The target was a predicted nucleic acid-binding protein from Halorientalis that contains a PIN domain.

Target sequence: MSGPGATPLFVDTGALYARFDTDDQHHDDAVYVFENIVAGDLVYRPLYVSTFVLSELATLVLHNSGPEQVPAVLNSVYDSSLFTVVHPDESTLEAARKATDRYADQEITLVDHLTGVLAENRSVERIFGFDSDFRTLGFALVPADTGDLVES

Starting nanobody, numbered sequentially along its chain: QVQLVESGGGLVQAGGSLTLSCVASGRGFGFFVMGWFRQAPGKEREFVAAISWGGVNTNYADSVKGRFTISRDDAKNTVYLQMNSLKPEETAVYYCAALHGFEVERLGQSNNYWGQGTQVTVSS

Folding the sequences together gives this model.
Amino acid sequence: MSGPGATPLFVDTGALYARFDTDDQHHDDAVYVFENIVAGDLVYRPLYVSTFVLSELATLVLHNSGPEQVPAVLNSVYDSSLFTVVHPDESTLEAARKATDRYADQEITLVDHLTGVLAENRSVERIFGFDSDFRTLGFALVPADTGDLVES
Amino acid sequence: QVQLVESGGGLVQAGGSLTLSCVASGRGFGFFVMGWFRQAPGKEREFVAAISWGGVNTNYADSVKGRFTISRDDAKNTVYLQMNSLKPEETAVYYCAALHGFEVERLGQSNNYWGQGTQVTVSS
Repeated sequence: MSGPGATPLFVDTGALYARFDTDDQHHDDAVYVFENIVAGDLVYRPLYVSTFVLSELATLVLHNSGPEQVPAVLNSVYDSSLFTVVHPDESTLEAARKATDRYADQEITLVDHLTGVLAENRSVERIFGFDSDFRTLGFALVPADTGDLVES
Repeated sequence: QVQLVESGGGLVQAGGSLTLSCVASGRGFGFFVMGWFRQAPGKEREFVAAISWGGVNTNYADSVKGRFTISRDDAKNTVYLQMNSLKPEETAVYYCAALHGFEVERLGQSNNYWGQGTQVTVSS
């Protein structure tokens, strides 16, 4: 945290969804992290979000809250200065497919593999999320592994 | 559908106090940025105050800093505006606004949900 630049962060679907769903078990942690990034107390930027994560998010919002909420949630990401939206290219998709083979004994989604490949390609070591699969893929989870948790 | 319902408006003498409330209703999601705008007759709607979920981030118009306080009760999906030391020029319709954004500064700059407004009249 002592460098002149901020720490980049990839954001998993679970972090975004938990922020929006007040009943999610991770809601309080997701809100805490996002609010303190906005305030500048947690120095994470840019927040990378893949288009595959946005697709997953839109699907969850559609099923759990209905179609009228989907554009509002997606617009919140695109209208924010926090996020850099990234789309996997062909080589990234190929690497993710190969990762499914290497981890064929694990229940890791293609979207999680894509996030992992994108993060590795950018030398990003931290994922904002709650899915322990990212630890299996070699990443630290924000907030659980980084000490960015709420103390109450 | 999302609805914002303001209450607490009325007539108050200059120097007095008033508390506005806004209850958000709708299925599923809380609103992460909520706040207040006001519109006096013949004038454009202007920003008053905004607050994030959990109250961590707030923003106030310069003209109300130190006199107005925004707060929220997330369990009730309600935002409050405490207005102290009211001035006659603060006579306006006060509108609740809500946004699924991240930054309190985006309220009013994106597609907001809007309430119907509540009249505040400050007599001299």

All structures and effects on binding were computed rather than measured.

## Mutant 1: V56N

V56N, in CDR2, left predicted binding about the same. Valine had rested against target E35, whereas asparagine only grazed it, so that side-chain contact seemed to contribute little. The starting design remained the current lead.

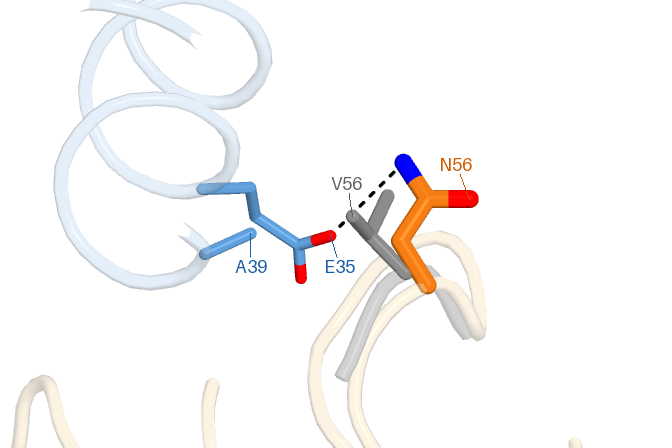
V56N near target E35 and A39, with the old side chain gray, the new one orange and target residues blue. The close-ups each come from a single predicted structure, whose polar contacts are dashed; the text goes by what most predictions agree on, which may be fewer bonds.

## Mutant 2: F31I

Following F31I, in CDR1, the target was predicted to be bound better. Phenylalanine had made no lasting contact, but the smaller, branched isoleucine settled against target F20, probably a better hydrophobic fit. Elsewhere, the backbone of binder G54, G55 and V56 gained hydrogen bonds to target E35, while binder N57 lost its bond to that side chain and binder F32 left target R19. F31I was carried forward.

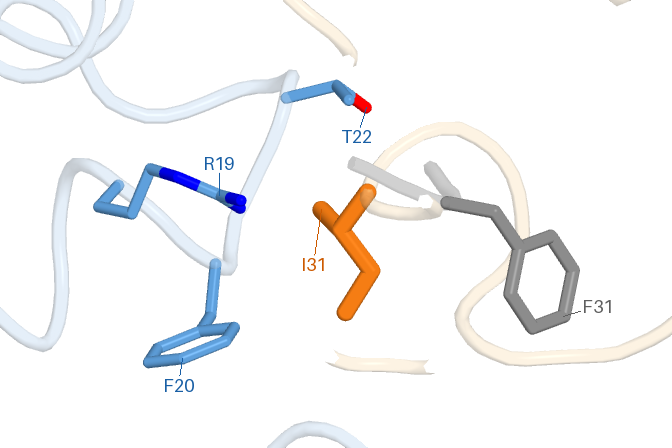
F31I beside target R19, F20 and T22.

## Mutant 3: R27S and I31K

R27S with I31K was a predicted setback. Binder position 27 only skimmed the target before and after. Lysine gave up isoleucine's contact with target F20, and binder W53 lost target T22 and H27. A charge plausibly suited the aromatic F20 poorly, though neither replacement was tested alone.

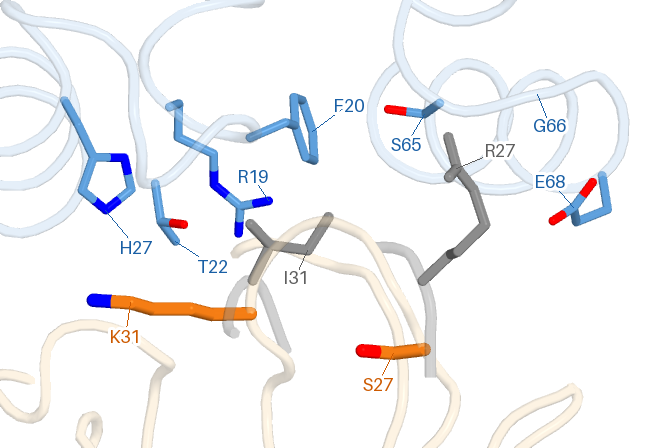
I31K and R27S with target R19, F20, S65 and E68.

## Mutant 4: G54W and N57Y

G54W with N57Y left a far weaker binder in the prediction. Tryptophan kept the backbone bond to target E35 and lay against D28, V31 and E35. Tyrosine, however, lost asparagine's bond to the target E35 backbone and its contacts with V38 and A39. The pose shifted, and binder W53 and G55 lost hydrogen bonds, suggesting that CDR2 could not accommodate the combined bulk.

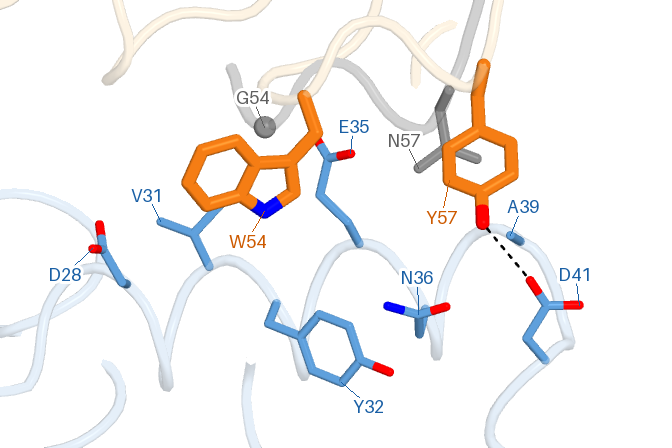
G54W and N57Y with target D28, V31, E35 and A39.

## Mutant 5: E103L

Following E103L, in CDR3, modelled binding was far worse than the current lead's. Glutamate had hydrogen-bonded to target S80 and S81, including the S81 backbone. A leucine side chain cannot make such bonds, which may be why the mutant could not be placed reliably on the target.

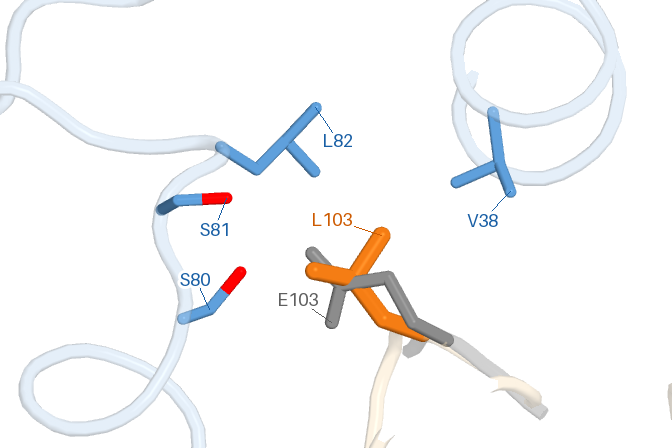
E103L with target V38, S80, S81 and L82.

## Mutant 6: N57V

The computed verdict on N57V was a setback. Valine still touched target A39 but lost V38 and the hydrogen bond to the E35 backbone. Nonpolar contact alone apparently could not substitute for asparagine's amide.

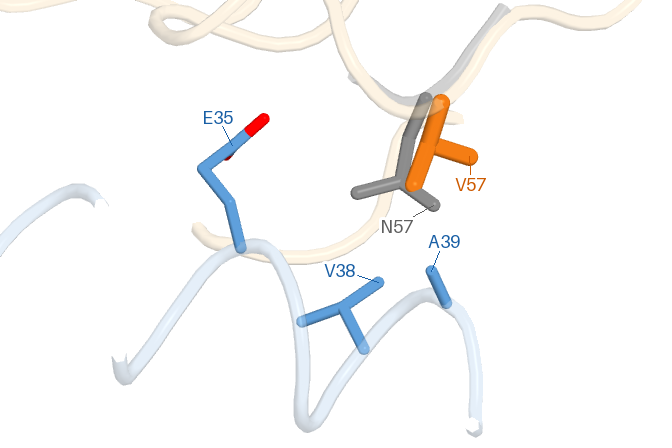
N57V beside target E35, V38 and A39.

## Mutant 7: R106I

R106I, in CDR3, weakened predicted binding. Arginine had lain against target D79 and bonded to its backbone, while isoleucine, shorter and without a side-chain donor, found no stable partner. Binder G55 also lost its bond to target E35. New contacts from binder W53 to target R19 and binder F102 to target V77 evidently did not compensate.

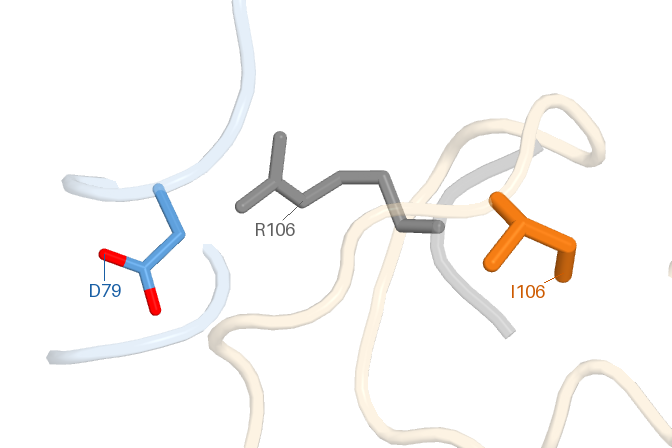
R106I near target D79.

## Mutant 8: I31W, G54Y and F102Y

After I31W, G54Y and F102Y, one in each CDR, the target was expected to be bound far worse. In the current lead, I31 touched target F20, G54 bonded to target E35, and F102 sat among target R19, F20, F34, S76, L82 and F83. Every replacement added bulk, so crowding was plausible, but no dependable complex emerged to show which was responsible.

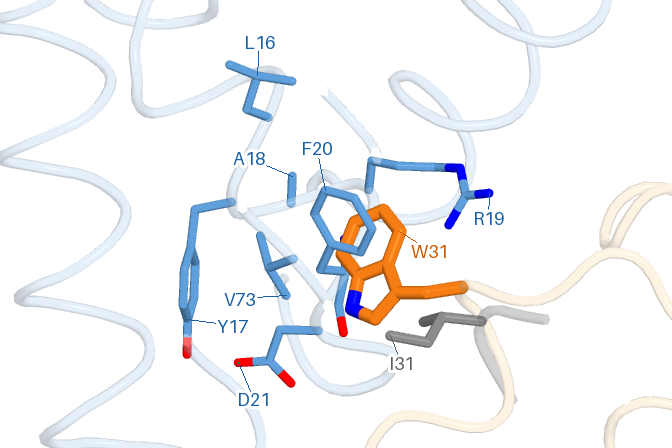
I31W laid onto the earlier design's pose, with target R19, F20 and V73.

## Mutant 9: E103Q

E103Q amounted to a large predicted setback. Glutamine touched target V38 instead of bonding to S80 and S81. Binder W53 also traded target T22 and H27 for R19, and binder R106 no longer lay against target D79. Because glutamine nearly matches glutamate in size, the serine loop appeared to favor the carboxylate, a strong hydrogen-bond acceptor.

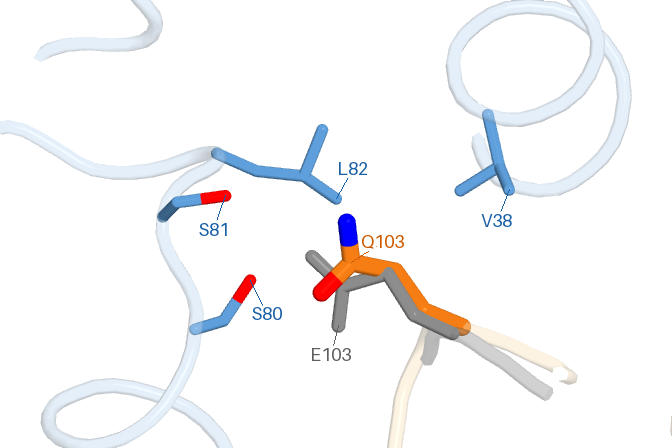
E103Q with target V38, S80 and S81.

## Mutant 10: V56L and G101A

V56L with G101A made the nanobody a stronger predicted binder. The longer leucine kept valine's interactions with target E35 and also reached N36. Alanine, in CDR3, kept the backbone bond to target R19 and may have stiffened the loop. Binder W53 moved from target T22 and H27 onto R19, F34 and E35. The replacements' contributions could not be separated, and both were carried forward.

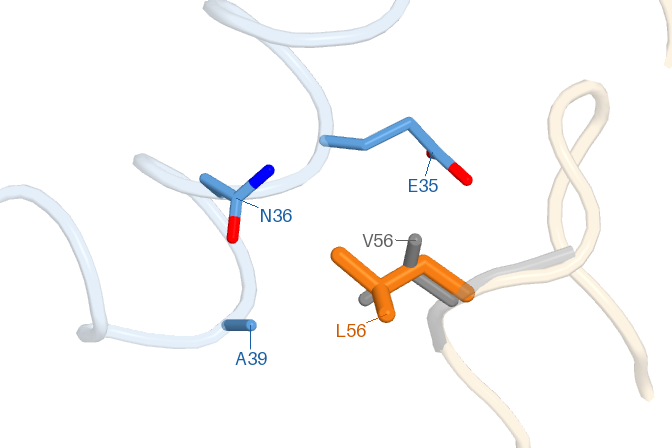
V56L beside target E35, N36 and A39.

## Mutant 11: N57G

Following N57G, computed binding fell far below the current lead's, and the nanobody's placement became uncertain. Glycine removed the side chain that had bonded to the target E35 backbone and touched V38 and A39. Added loop flexibility may have compounded the loss.

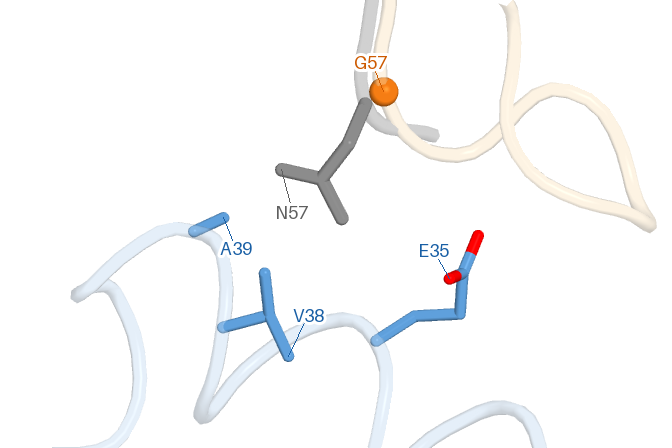
N57G laid onto the earlier design's pose, with target E35, V38 and A39.

## Mutant 12: I31P, N57R and F102Y

The prediction for I31P, N57R and F102Y was a large setback. No trustworthy pose was found, so explanations remained tentative. Proline could have disturbed binder I31's backbone bond to target R19 and contact with F20. Arginine replaced a compact amide beside target E35, and tyrosine added a hydroxyl to a ring that had occupied a largely nonpolar pocket.

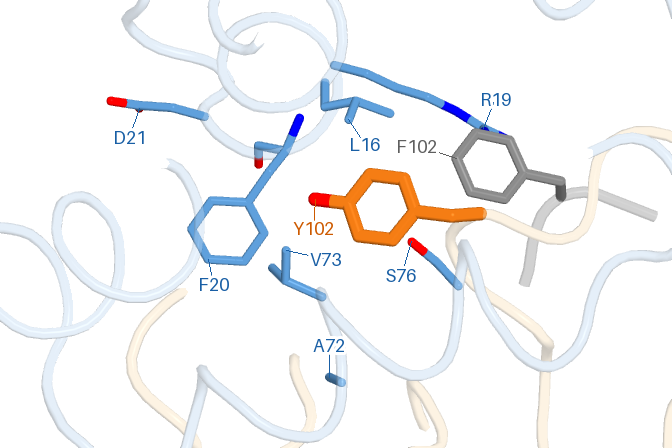
F102Y with target L16, R19, F20 and S76.

## Mutant 13: G54A

G54A left an about equally good binder in the model. The backbone bond to target E35 survived. Binder F29 gained target F20, D21 and S65, while binder I31 lost target R19 and F20 and binder W53 lost target R19. These changes may have cancelled out, and the current lead kept its glycine.

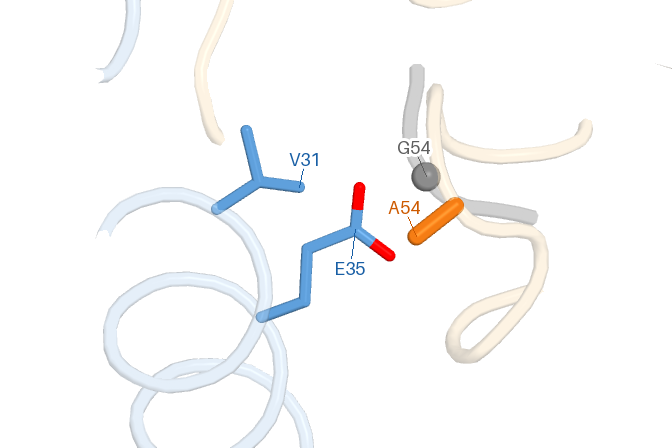
G54A beside target V31 and E35.

## Mutant 14: L56V, H100Y and A101G

With L56V, H100Y and A101G, the target was predicted to be bound less well. Tyrosine preserved histidine's bond to target Q69 and contact with A72. Binder position 56 lost target N36, binder W53 lost target F34 and E35, and binder F102 lost target V77. Undoing mutant 10 could have explained the decline, leaving tyrosine's own effect unclear.

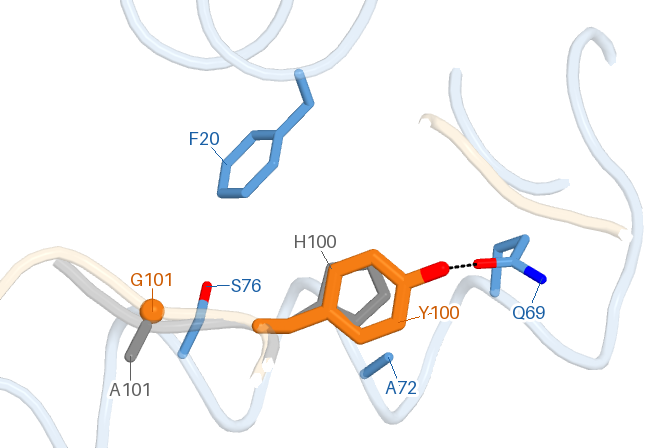
H100Y and A101G with target F20, Q69, A72 and S76.

## Mutant 15: W53F, H100L and R106Q

W53F, H100L and R106Q together were a predicted improvement. Phenylalanine covered the same target residues as tryptophan: R19, V31, F34 and E35. Leucine gave up histidine's bond to target Q69, kept A72 and added F20 and V73. Glutamine retained the bond to the target D79 backbone, and binder R27 came to rest against target S65. Leucine's match to a nonpolar patch was a plausible cause, but no mutant isolated it. All three replacements entered the current lead.

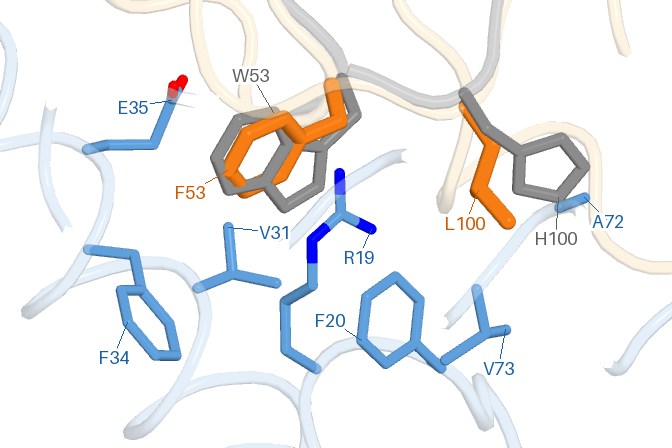
W53F and H100L with target F20, V31, F34, A72 and V73.

## Mutant 16: L100P and E103D

L100P with E103D produced a weaker modelled binder. Proline kept target A72 but lost F20 and V73. Aspartate kept the charge yet only brushed target V38, perhaps being too short to bond to S80 and S81. Binder Q106 also lost its bond to target D79. Either replacement could have been responsible.

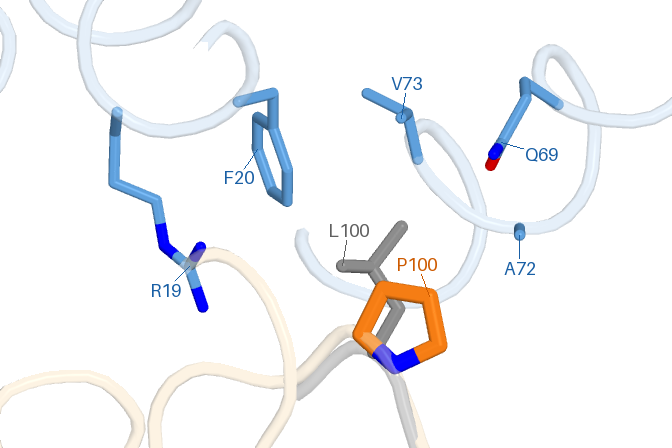
L100P with target F20, A72 and V73.

## Mutant 17: R27Q, F53S and L56W

Following R27Q, F53S and L56W, expected binding was worse than the current lead's. Glutamine lost arginine's hold on target S65. Serine exchanged broad aromatic contact for hydrogen bonds to target R19 and E35. Tryptophan reached target V31 and Y32 but left N36 and A39, and binder G55 lost its bond to target E35. The new interactions apparently did not repay the losses.

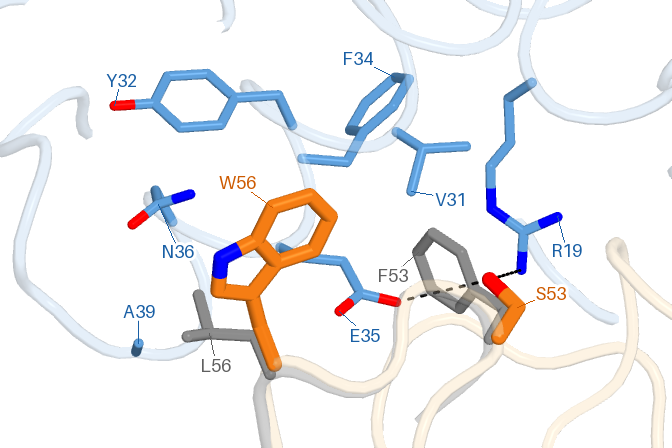
L56W and F53S with target R19, V31, Y32 and E35.

## What the predictions favored

Mutant 15 was the best design overall, with far better predicted binding than the start. It carried F31I, W53F, V56L, H100L, G101A and R106Q.

Final sequence: QVQLVESGGGLVQAGGSLTLSCVASGRGFGIFVMGWFRQAPGKEREFVAAISFGGLNTNYADSVKGRFTISRDDAKNTVYLQMNSLKPEETAVYYCAALLAFEVEQLGQSNNYWGQGTQVTVSS

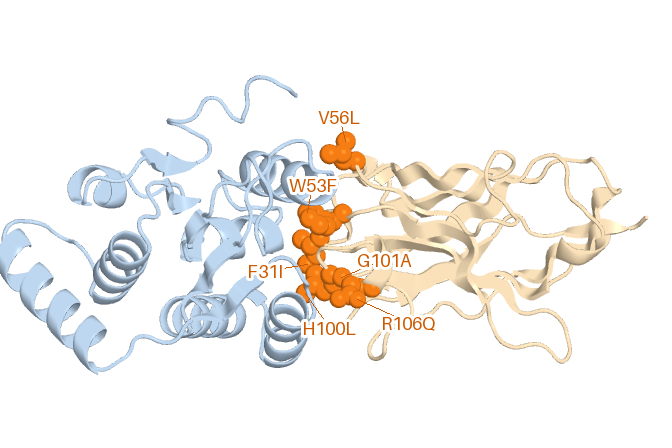
The final complex, with the target pale blue, the binder pale orange and side chains that differ from the start as orange spheres.

Single replacements gave the clearest lessons. The predictions favored binder E103 against target S80 and S81, binder N57 against the target E35 backbone, and isoleucine over phenylalanine at binder position 31, beside target F20. Binder position 106 appeared to need a donor able to reach the target D79 backbone, as arginine and glutamine both did.

Combined replacements supported the rest less directly. In CDR3, the favored design set L100 against target F20, A72 and V73, while binder A101 bonded through its backbone to target R19 and binder F102 filled the pocket around target F34, L82 and F83. In CDR2, an aromatic ring at 53 and leucine at 56 covered the target helix bearing E35, whose side chain bonded to binder S52 and the backbone of binder positions 54 to 56. Glycine and alanine served about equally at 54.

The predictions disfavored removing the binder's carboxylate at 103 or amide at 57, and placing isoleucine at 106. With less certainty, since these came only in combinations, they also argued against large aromatics at 54, serine at 53, proline at 100, tyrosine at 102, and lysine, tryptophan or proline at 31.